# Designing an antibody against a bacterial DnaD domain-containing protein

An aspartate near the end of a helix sits at the centre of this site, within reach of both antibody chains. It belongs to a bacterial DnaD domain-containing protein, and the binder is an antibody Fv. All structures and effects here are computational: a prediction, not an assay, decides each outcome.

The target, possibly one domain of the protein: MFFSVEFICSVGIPLSEIAITELGEFCNTFGSELIIEAVNRAIDENAPKWRYIRSILVSWEKKRVKTINDVAALDSQFEISK

The starting design: VH: DVQLQESGPSLVKPSQTLSLTCSVTGDPSKVNYLSWIRKFPGNRLEYMGFVAENGNTLYNPSLKSRISITRDTSKNQYYLDLNSVTTEDTATYYCANRSLKYWGQGTLVTVSA VL: DIVLTQSPATLSVTPGNSVSLSCRASQSVGTRLHWYQQKSHESPRLLIKYASVRLSGIPSRFSGSGSGTDFTLSINSVETEDFGMYFCQQSYNFPFTFGGGTKLEIK

The two are predicted to dock like this:
Amino acid sequence: MFFSVEFICSVGIPLSEIAITELGEFCNTFGSELIIEAVNRAIDENAPKWRYIRSILVSWEKKRVKTINDVAALDSQFEISK
Amino acid sequence: DVQLQESGPSLVKPSQTLSLTCSVTGDPSKVNYLSWIRKFPGNRLEYMGFVAENGNTLYNPSLKSRISITRDTSKNQYYLDLNSVTTEDTATYYCANRSLKYWGQGTLVTVSA
Amino acid sequence: DIVLTQSPATLSVTPGNSVSLSCRASQSVGTRLHWYQQKSHESPRLLIKYASVRLSGIPSRFSGSGSGTDFTLSINSVETEDFGMYFCQQSYNFPFTFGGGTKLEIK
């Protein structure tokens, strides 16, 4: 599905051919909701670029994130560790 | 390490174009997207739209044919144009980054005959 | 547009007491709900992002909770500098929208 590529480009984030291939692989691991959230988080942090989005997705893969609720749990754990 | 400041006229007549400038100083990498937000009398906030680093824009549909947000990267300045204003456009106007973490001080614009 | 309804509109409290402010969304916004404080003659200040994550420099007496449609901002032991307006804001769907605000005032 190319919805994620269209979304990322629409918010002004350039994607190389290599980045599009990597995104396709992440789309097999994550649903579109999580991909969109990773993109939005990169934008929120003033880092609207593929390398930053990729770092978020790699971290979520390592932490076995499957749903938005899992992201919420990570946020709560981060807040507790402060 | 980043500061935003709105400037422009405080009084605009109905049917004219409201034009504002947001100047970014300090670390411009903290502002990859620039948003305009306004606060009406009575404390109602409205997100107006943003311009991305590459010039792409997204506008609130309530404003679509009247609003233009542009940028000049050489000056670290961003611009809001709102056409055909009425007294209902009287508000305090703010610029902010996309996540709305960094805000300008706001500028009150009154639309009055 | 996603409508955010804040309640109560005004909350009167004696300093030292604790309060909770409600924000309800007309449809799910996941956790993309953020809280701002705005004092008289100041710009909004982001307090809480993603429903529960406090920004650096925000006192620990502020906390947020909720997901989906029901969100709460809690202030434990309100201090005099906390009085002002509080807004919730969603960044789930464009256009982003704000709640109507809760005014926190001295009792």
């Amino acid at each position: 599905m190319f919805f994620s590529v269209e979304f990322i480009c629409s918010v002004g984030i350039p994607l190389s051919e290599i980045a599009i291939t990597e995104l396709g692989e992440f789309c097999n691991t994550f649903g579109s909701e999580l991909i969109i959230e990773a993109v939005n988080r990169a934008i929120d942090e003033n880092a609207p670029k593929w390398r930053y989005i990729r770092s978020i997705l790699v971290s979520w893969e390592k932490k076995r994130v499957k749903t938005i609720n899992d992201v919420a749990a990570l946020d709560s754990q981060f807040e507790i560790s402060k | 390490d980043v500061q935003l400041q709105e400037s422009g006229p405080s009084l605009v007549k109905p049917s004219q174009t409201l034009s504002l400038t947001c100047s970014v100083t300090g670390d411009p990498s903290k502002v990859n997207y620039l948003s305009w937000i306004r606060k009406f009398p009575g404390n109602r906030l409205e997100y107006m739209g943003f311009v991305a680093e590459n010039g792409n824009t997204l506008y609130n549909p309530s404003l679509k044919s009247r609003i233009s947000i542009t940028r000049d990267t050489s000056k670290n300045q961003y611009y809001l144009d709102l056409n055909s204003v009425t007294t209902e456009d009287t508000a305090t106007y703010y610029c902010a980054n996309r996540s709305l973490k960094y805000w300008g001080q706001g500028t009150l614009v009154t639309v009055s005959a | 547009d996603i409508v955010l309804t804040q309640s109560p509109a005004t909350l009167s409290v004696t300093p030292g007491n604790s309060v909770s402010l409600s924000c309800r969304a007309s449809q799910s916004v996941g956790t993309r709900l953020h809280w701002y404080q705005q004092k008289s003659h100041e710009s909004p200040r982001l307090l809480i992002k993603y429903a529960s994550v406090r920004l650096s420099g925000i006192p620990s007496r502020f906390s947020g909770s909720g997901s989906g449609t029901d969100f709460t901002l809690s202030i434990n032991s309100v201090e005099t500098e906390d009085f002002g307006m509080y807004f919730c804001q969603q960044s789930y769907n464009f256009p982003f929208t704000f709640g109507g605000g809760t005014k926190l005032e001295i009792k």

Numbering is sequential along each chain. Binder residues are labelled heavy or light, and unlabelled residues are the target's.

The central aspartate, D44, starts out forming salt bridges with heavy R98 and light R32 and hydrogen bonds with light Y50 and heavy S99. The heavy chain also covers V11, G12, I43, N46 and P48, while the light chain meets E37, N40, R41, E45 and the stretch from D75 to K82. Each step is compared with the current lead, initially the starting design.

## Step 1

Can heavy N97H + light R32H be regarded as beneficial for target engagement? No, the pair is predicted to be severely detrimental.

Heavy N97, in CDR-H3, hydrogen bonds to N46. Light R32, in CDR-L1, rests against E37 and N40 and forms salt bridges with E37 and D44. The variant has no reliably modelled pose. Histidine is shorter than arginine and mostly uncharged, so it plausibly suits this acidic patch poorly, but either substitution could be responsible.

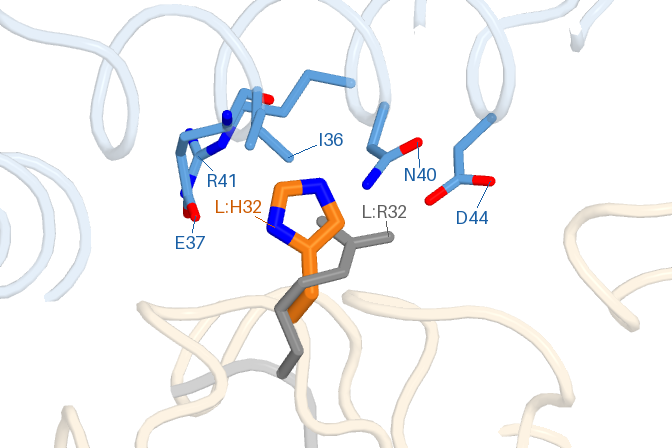
Light R32H near target E37, N40 and D44, with the old side chain gray, the new one orange and target residues blue. Here and below, any dashes link polar atoms that lie close in one sampled model; a bond that most other predictions lack is treated as absent in the text.

## Step 2

Does heavy Y102H + light K49L leave binding intact? No, predicted binding is greatly impaired.

Heavy Y102 only grazes N46, whereas light K49, a framework residue, forms a salt bridge with E45. Again the complex cannot be placed with confidence. Leucine cannot pair with a carboxylate, which suggests a cause, though the heavy substitution may contribute.

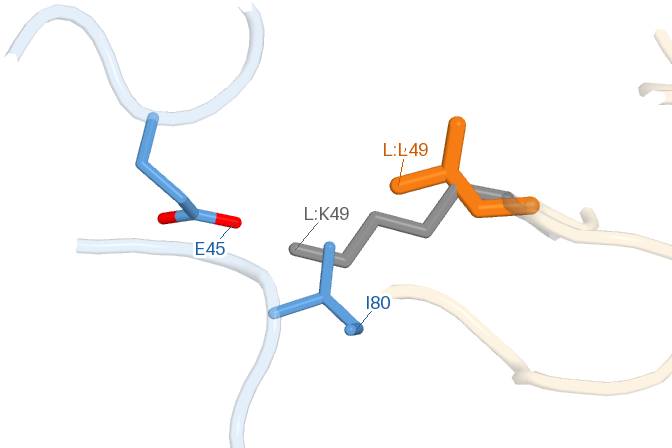
Light K49L with target E45 and I80.

## Step 3

What is the likely consequence of heavy N32Q? Probably no change in engagement.

This CDR-H1 asparagine lies against P48. The longer glutamine keeps that contact and adds a hydrogen bond to the N46 backbone, apparently without net benefit. The starting design stays in the lead.

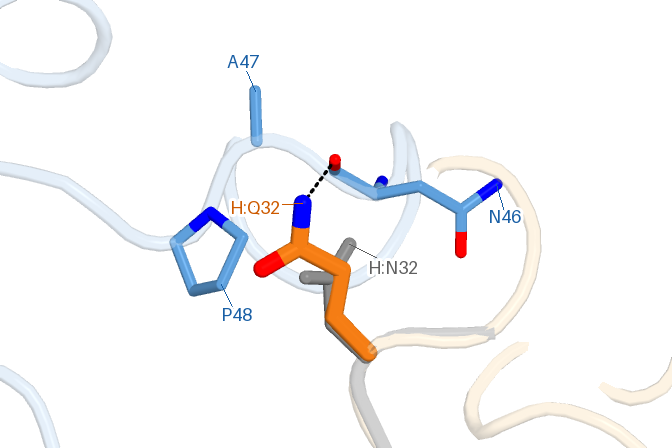
Heavy N32Q beside target N46, A47 and P48.

## Step 4

Would the light R32S variant bind less well than the current lead? Yes, it is expected to bind far less well.

Light R32 changes alone here, and that is enough to leave no dependable pose. Serine has neither the length to lie along E37 and N40 nor the charge to pair with E37 and D44. Those attractions seem to outweigh any repulsion between arginine and nearby R41.

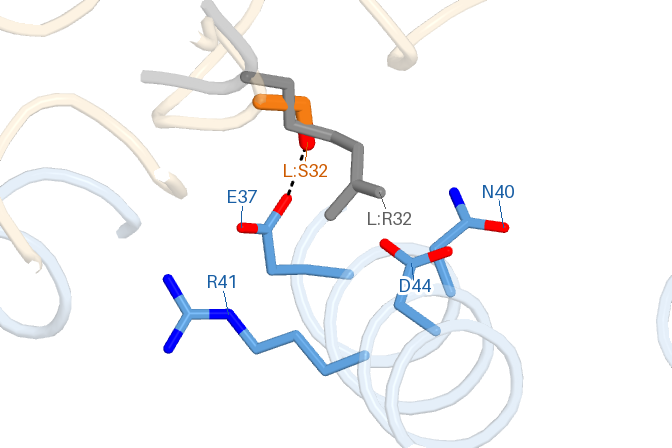
Light R32S facing target E37, N40, R41 and D44.

## Step 5

Can heavy N32K be counted as beneficial? Yes, it is predicted to help, and the variant becomes the current lead.

Lysine keeps the P48 contact, lies against N46 and hydrogen bonds to its backbone, while heavy S99 loses its bond to the D44 backbone. Glutamine also bonded to N46 without a gain, so the advantage may lie in lysine's added packing or its positive charge near an acidic surface.

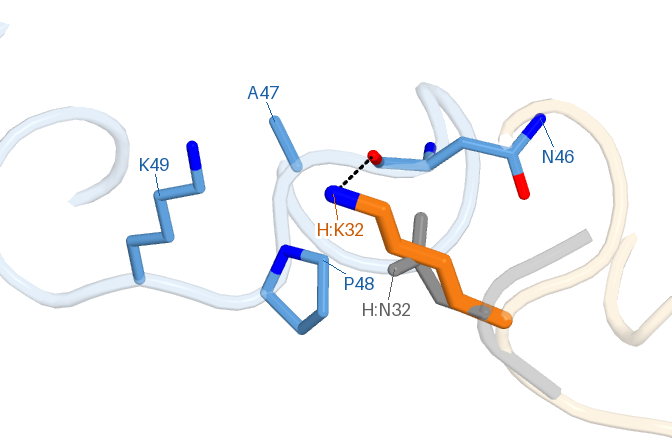
Heavy N32K alongside target N46, A47, P48 and K49.

## Step 6

Does light R54K preserve binding? Yes, predicted binding is essentially untouched.

In CDR-L2, lysine retains the salt bridge with E79 and the main-chain hydrogen bonds to E79 and K82. Packing against E79 lapses, as does the salt bridge from heavy R98 to D44, at no evident cost. Either basic residue seems to serve, and the lead keeps arginine.

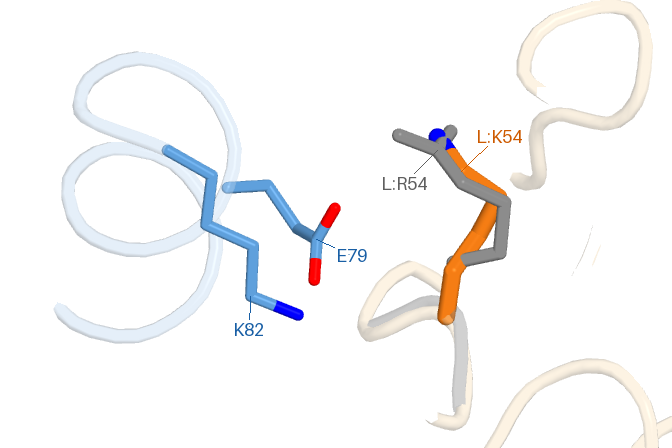
Light R54K with target E79 and K82.

## Step 7

What should heavy K30S + light V53I do to engagement? Probably strengthen it, and both substitutions are carried forward.

Heavy position 30 bonds to N46 through its own backbone, which serine does too. Light I53, like valine, sits against D75 and F78, and light T31 gains a hydrogen bond to R41. The larger isoleucine may fit the phenylalanine more snugly, but neither substitution is tested alone.

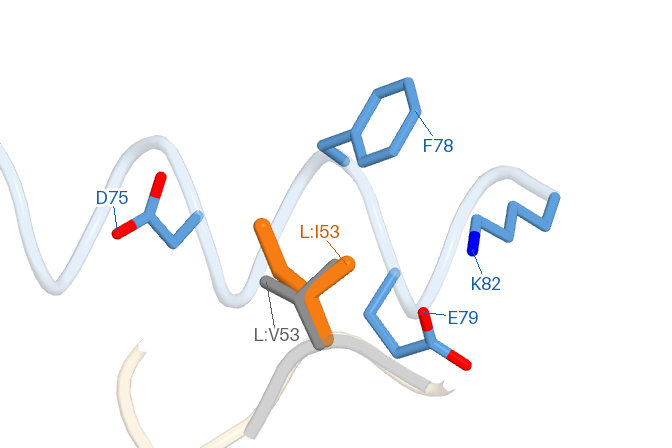
Light V53I near target D75, F78, E79 and K82.

## Step 8

Would the heavy S29D variant bind less well than the current lead? No, it is predicted to bind about as well.

Serine and aspartate both reach N46 through the CDR-H1 main chain, which probably explains why the side chain matters little. Serine stays.

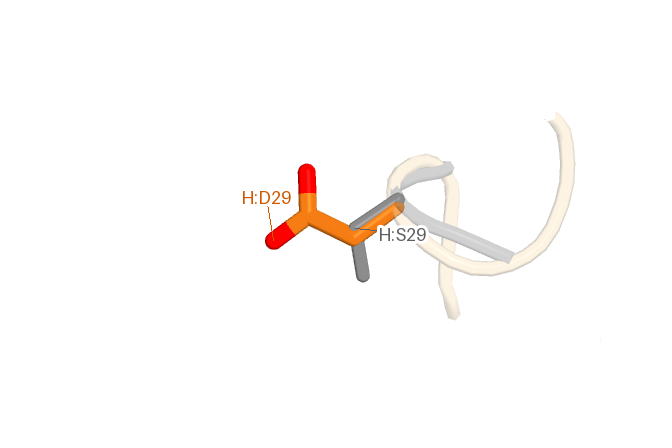
Heavy S29D, with no target residue close enough to be drawn.

## Step 9

Can heavy E53Y be regarded as beneficial? No, it is inconsequential in the prediction.

This CDR-H2 glutamate has no persistent contact with the target. Tyrosine settles against G12 and P48 and hydrogen bonds to their backbones. These new contacts do not explain the flat result, and the lead is unchanged.

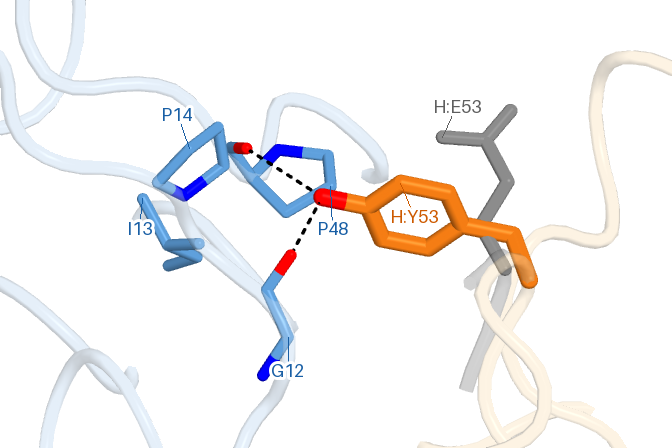
Heavy E53Y by target G12, I13, P14 and P48.

## Step 10

Does light S52T leave binding intact? Yes, modelled binding is much the same.

Serine and threonine both just brush D75, S76 and E79, so an extra methyl at this edge of CDR-L2 seems to have little to act on. It is not adopted.

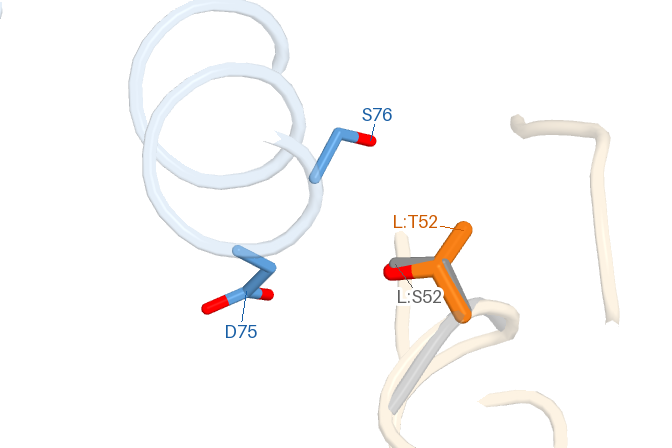
Light S52T next to target D75 and S76.

## Step 11

How is heavy A52S likely to affect engagement? Probably not at all.

Alanine skims V11, and serine skims V11 and G12. Nearby in CDR-H2, heavy N54 gains a hydrogen bond to the G12 backbone and heavy N56 comes to rest on G12. These adjustments appear to add little, and alanine remains.

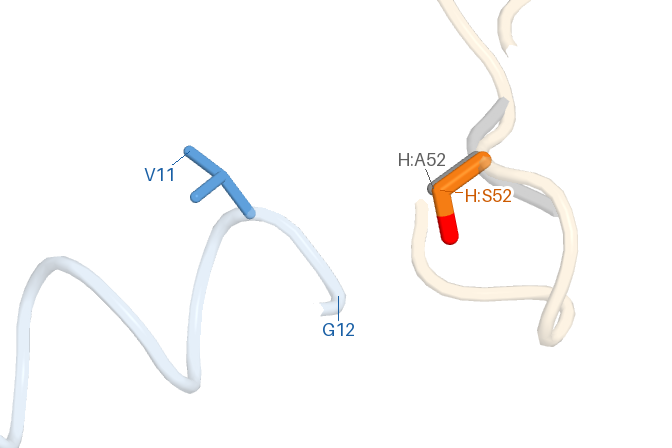
Heavy A52S near target V11 and G12.

## Step 12

Would heavy Y33L + light Y50F bind less well than the current lead? Yes, much less well, by prediction.

Heavy Y33 nestles among V11, I43 and P48 and hydrogen bonds to the V11 backbone. Light Y50 lies against R41 and hydrogen bonds to D44. Both substitutions remove a hydroxyl, leucine also gives up the ring, and no trustworthy pose results. Either loss could account for this.

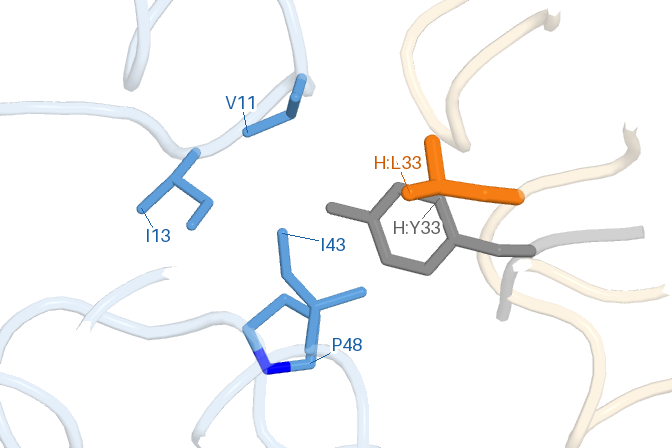
Heavy Y33L among target V11, I13, I43 and P48.

## Step 13

Can heavy K32V + light Y50A be considered beneficial? No, the computed effect is strongly detrimental.

Valine still touches N46 and P48, but the hydrogen bond to N46 disappears. Alanine abandons R41 and D44 and merely grazes D75. Light I53 picks up E79, while heavy S29 and light T31 lose their bonds to N46 and R41. Both poor variants that alter light Y50 lack its bond to D44, which is suggestive, but each carries a second substitution.

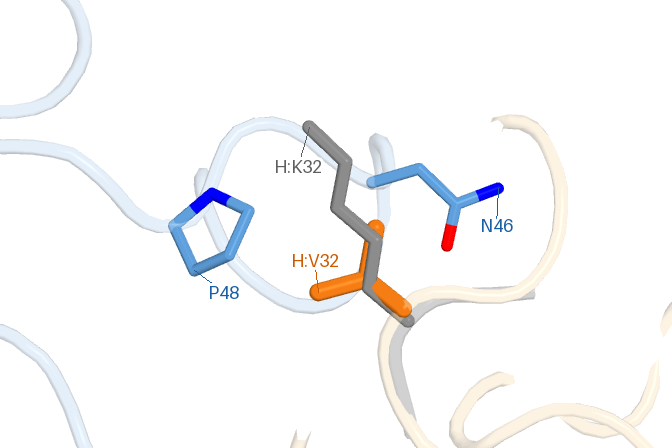
Heavy K32V against target N46 and P48.

## Step 14

Does heavy E53Y + heavy L58H leave binding intact? Yes, and it improves predicted binding, so both enter the current lead.

Neither original residue holds a lasting contact. Heavy H58 now rests on S10 and hydrogen bonds to its backbone, which leucine's side chain cannot do, while heavy Y53 only brushes V11 and G12. Heavy K32 trades a main-chain bond to N46 for a side-chain one. Since E53Y alone was neutral, histidine is the likelier source of the gain, though it may need the tyrosine.

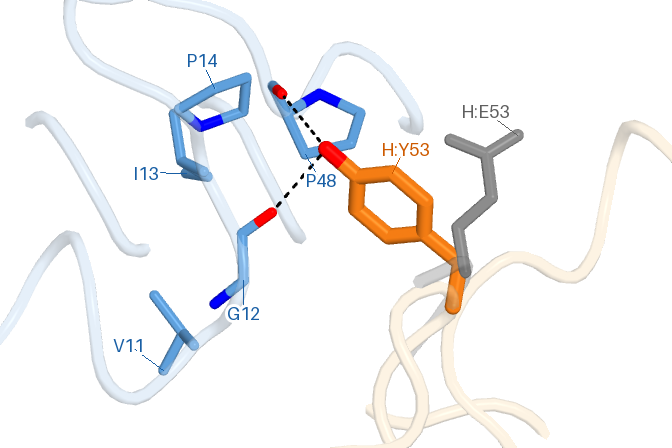
Heavy E53Y near target V11, G12, P14 and P48.

## Step 15

What is the likely consequence of light R32N + light R54M? Probably much weaker engagement, so the lead stands.

Asparagine hydrogen bonds to E37 and N40 but cannot form the salt bridges with E37 and D44. Methionine keeps its packing and main-chain bond at E79, losing the salt bridge and the bond to K82. Light S28 and light T31 find new partners, while light I53 leaves F78 and light Y92 loses its bond to E33. Neutral contacts seem a poor replacement for charge pairs here, though the two effects cannot be separated.

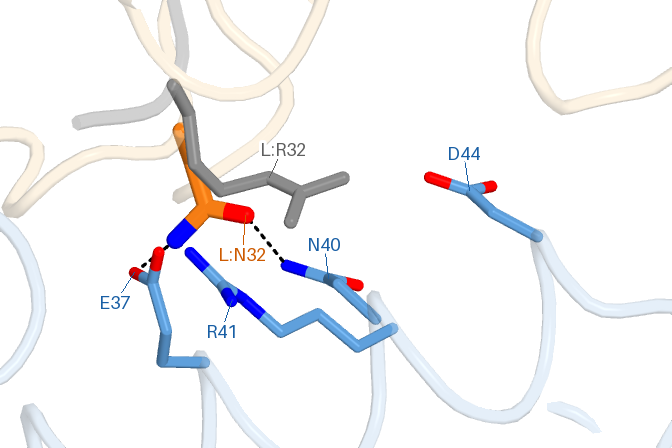
Light R32N facing target E37, N40, R41 and D44.

## The resulting design

The best design comes from step 14 and carries heavy K30S + N32K + E53Y + L58H and light V53I. It is predicted to bind far better than the start, with a confidently modelled interface.

Its sequence: VH: DVQLQESGPSLVKPSQTLSLTCSVTGDPSSVKYLSWIRKFPGNRLEYMGFVAYNGNTHYNPSLKSRISITRDTSKNQYYLDLNSVTTEDTATYYCANRSLKYWGQGTLVTVSA VL: DIVLTQSPATLSVTPGNSVSLSCRASQSVGTRLHWYQQKSHESPRLLIKYASIRLSGIPSRFSGSGSGTDFTLSINSVETEDFGMYFCQQSYNFPFTFGGGTKLEIK

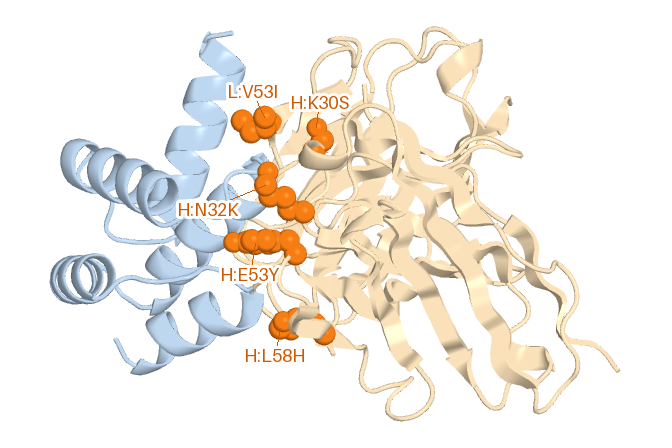
The final complex, with the target pale blue, the binder pale orange and side chains that differ from the start as orange spheres.

## What this target wants

The predictions favor positive charge facing the target's acidic residues. The clearest case is arginine at light 32, spanning E37 and D44. The best design also pairs heavy R98 with D44, light K49 with E45 and light R54 with E79, where lysine serves too.

They favor keeping the tyrosines at heavy 33, against V11, I43 and P48, and light 50, against R41 and D44, although neither is tested alone. Lysine is preferred at heavy 32 beside N46. Histidine at heavy 58 by S10 and isoleucine at light 53 by F78 each belong to an improving pair.

The changes to avoid, on these predictions, are shortening or neutralizing light R32 and, less certainly, removing the other charge pairs or the hydroxyls of those tyrosines. Little is expected from small changes at heavy 29, heavy 52 or light 52, and a new hydrogen bond alone does not assure stronger predicted binding.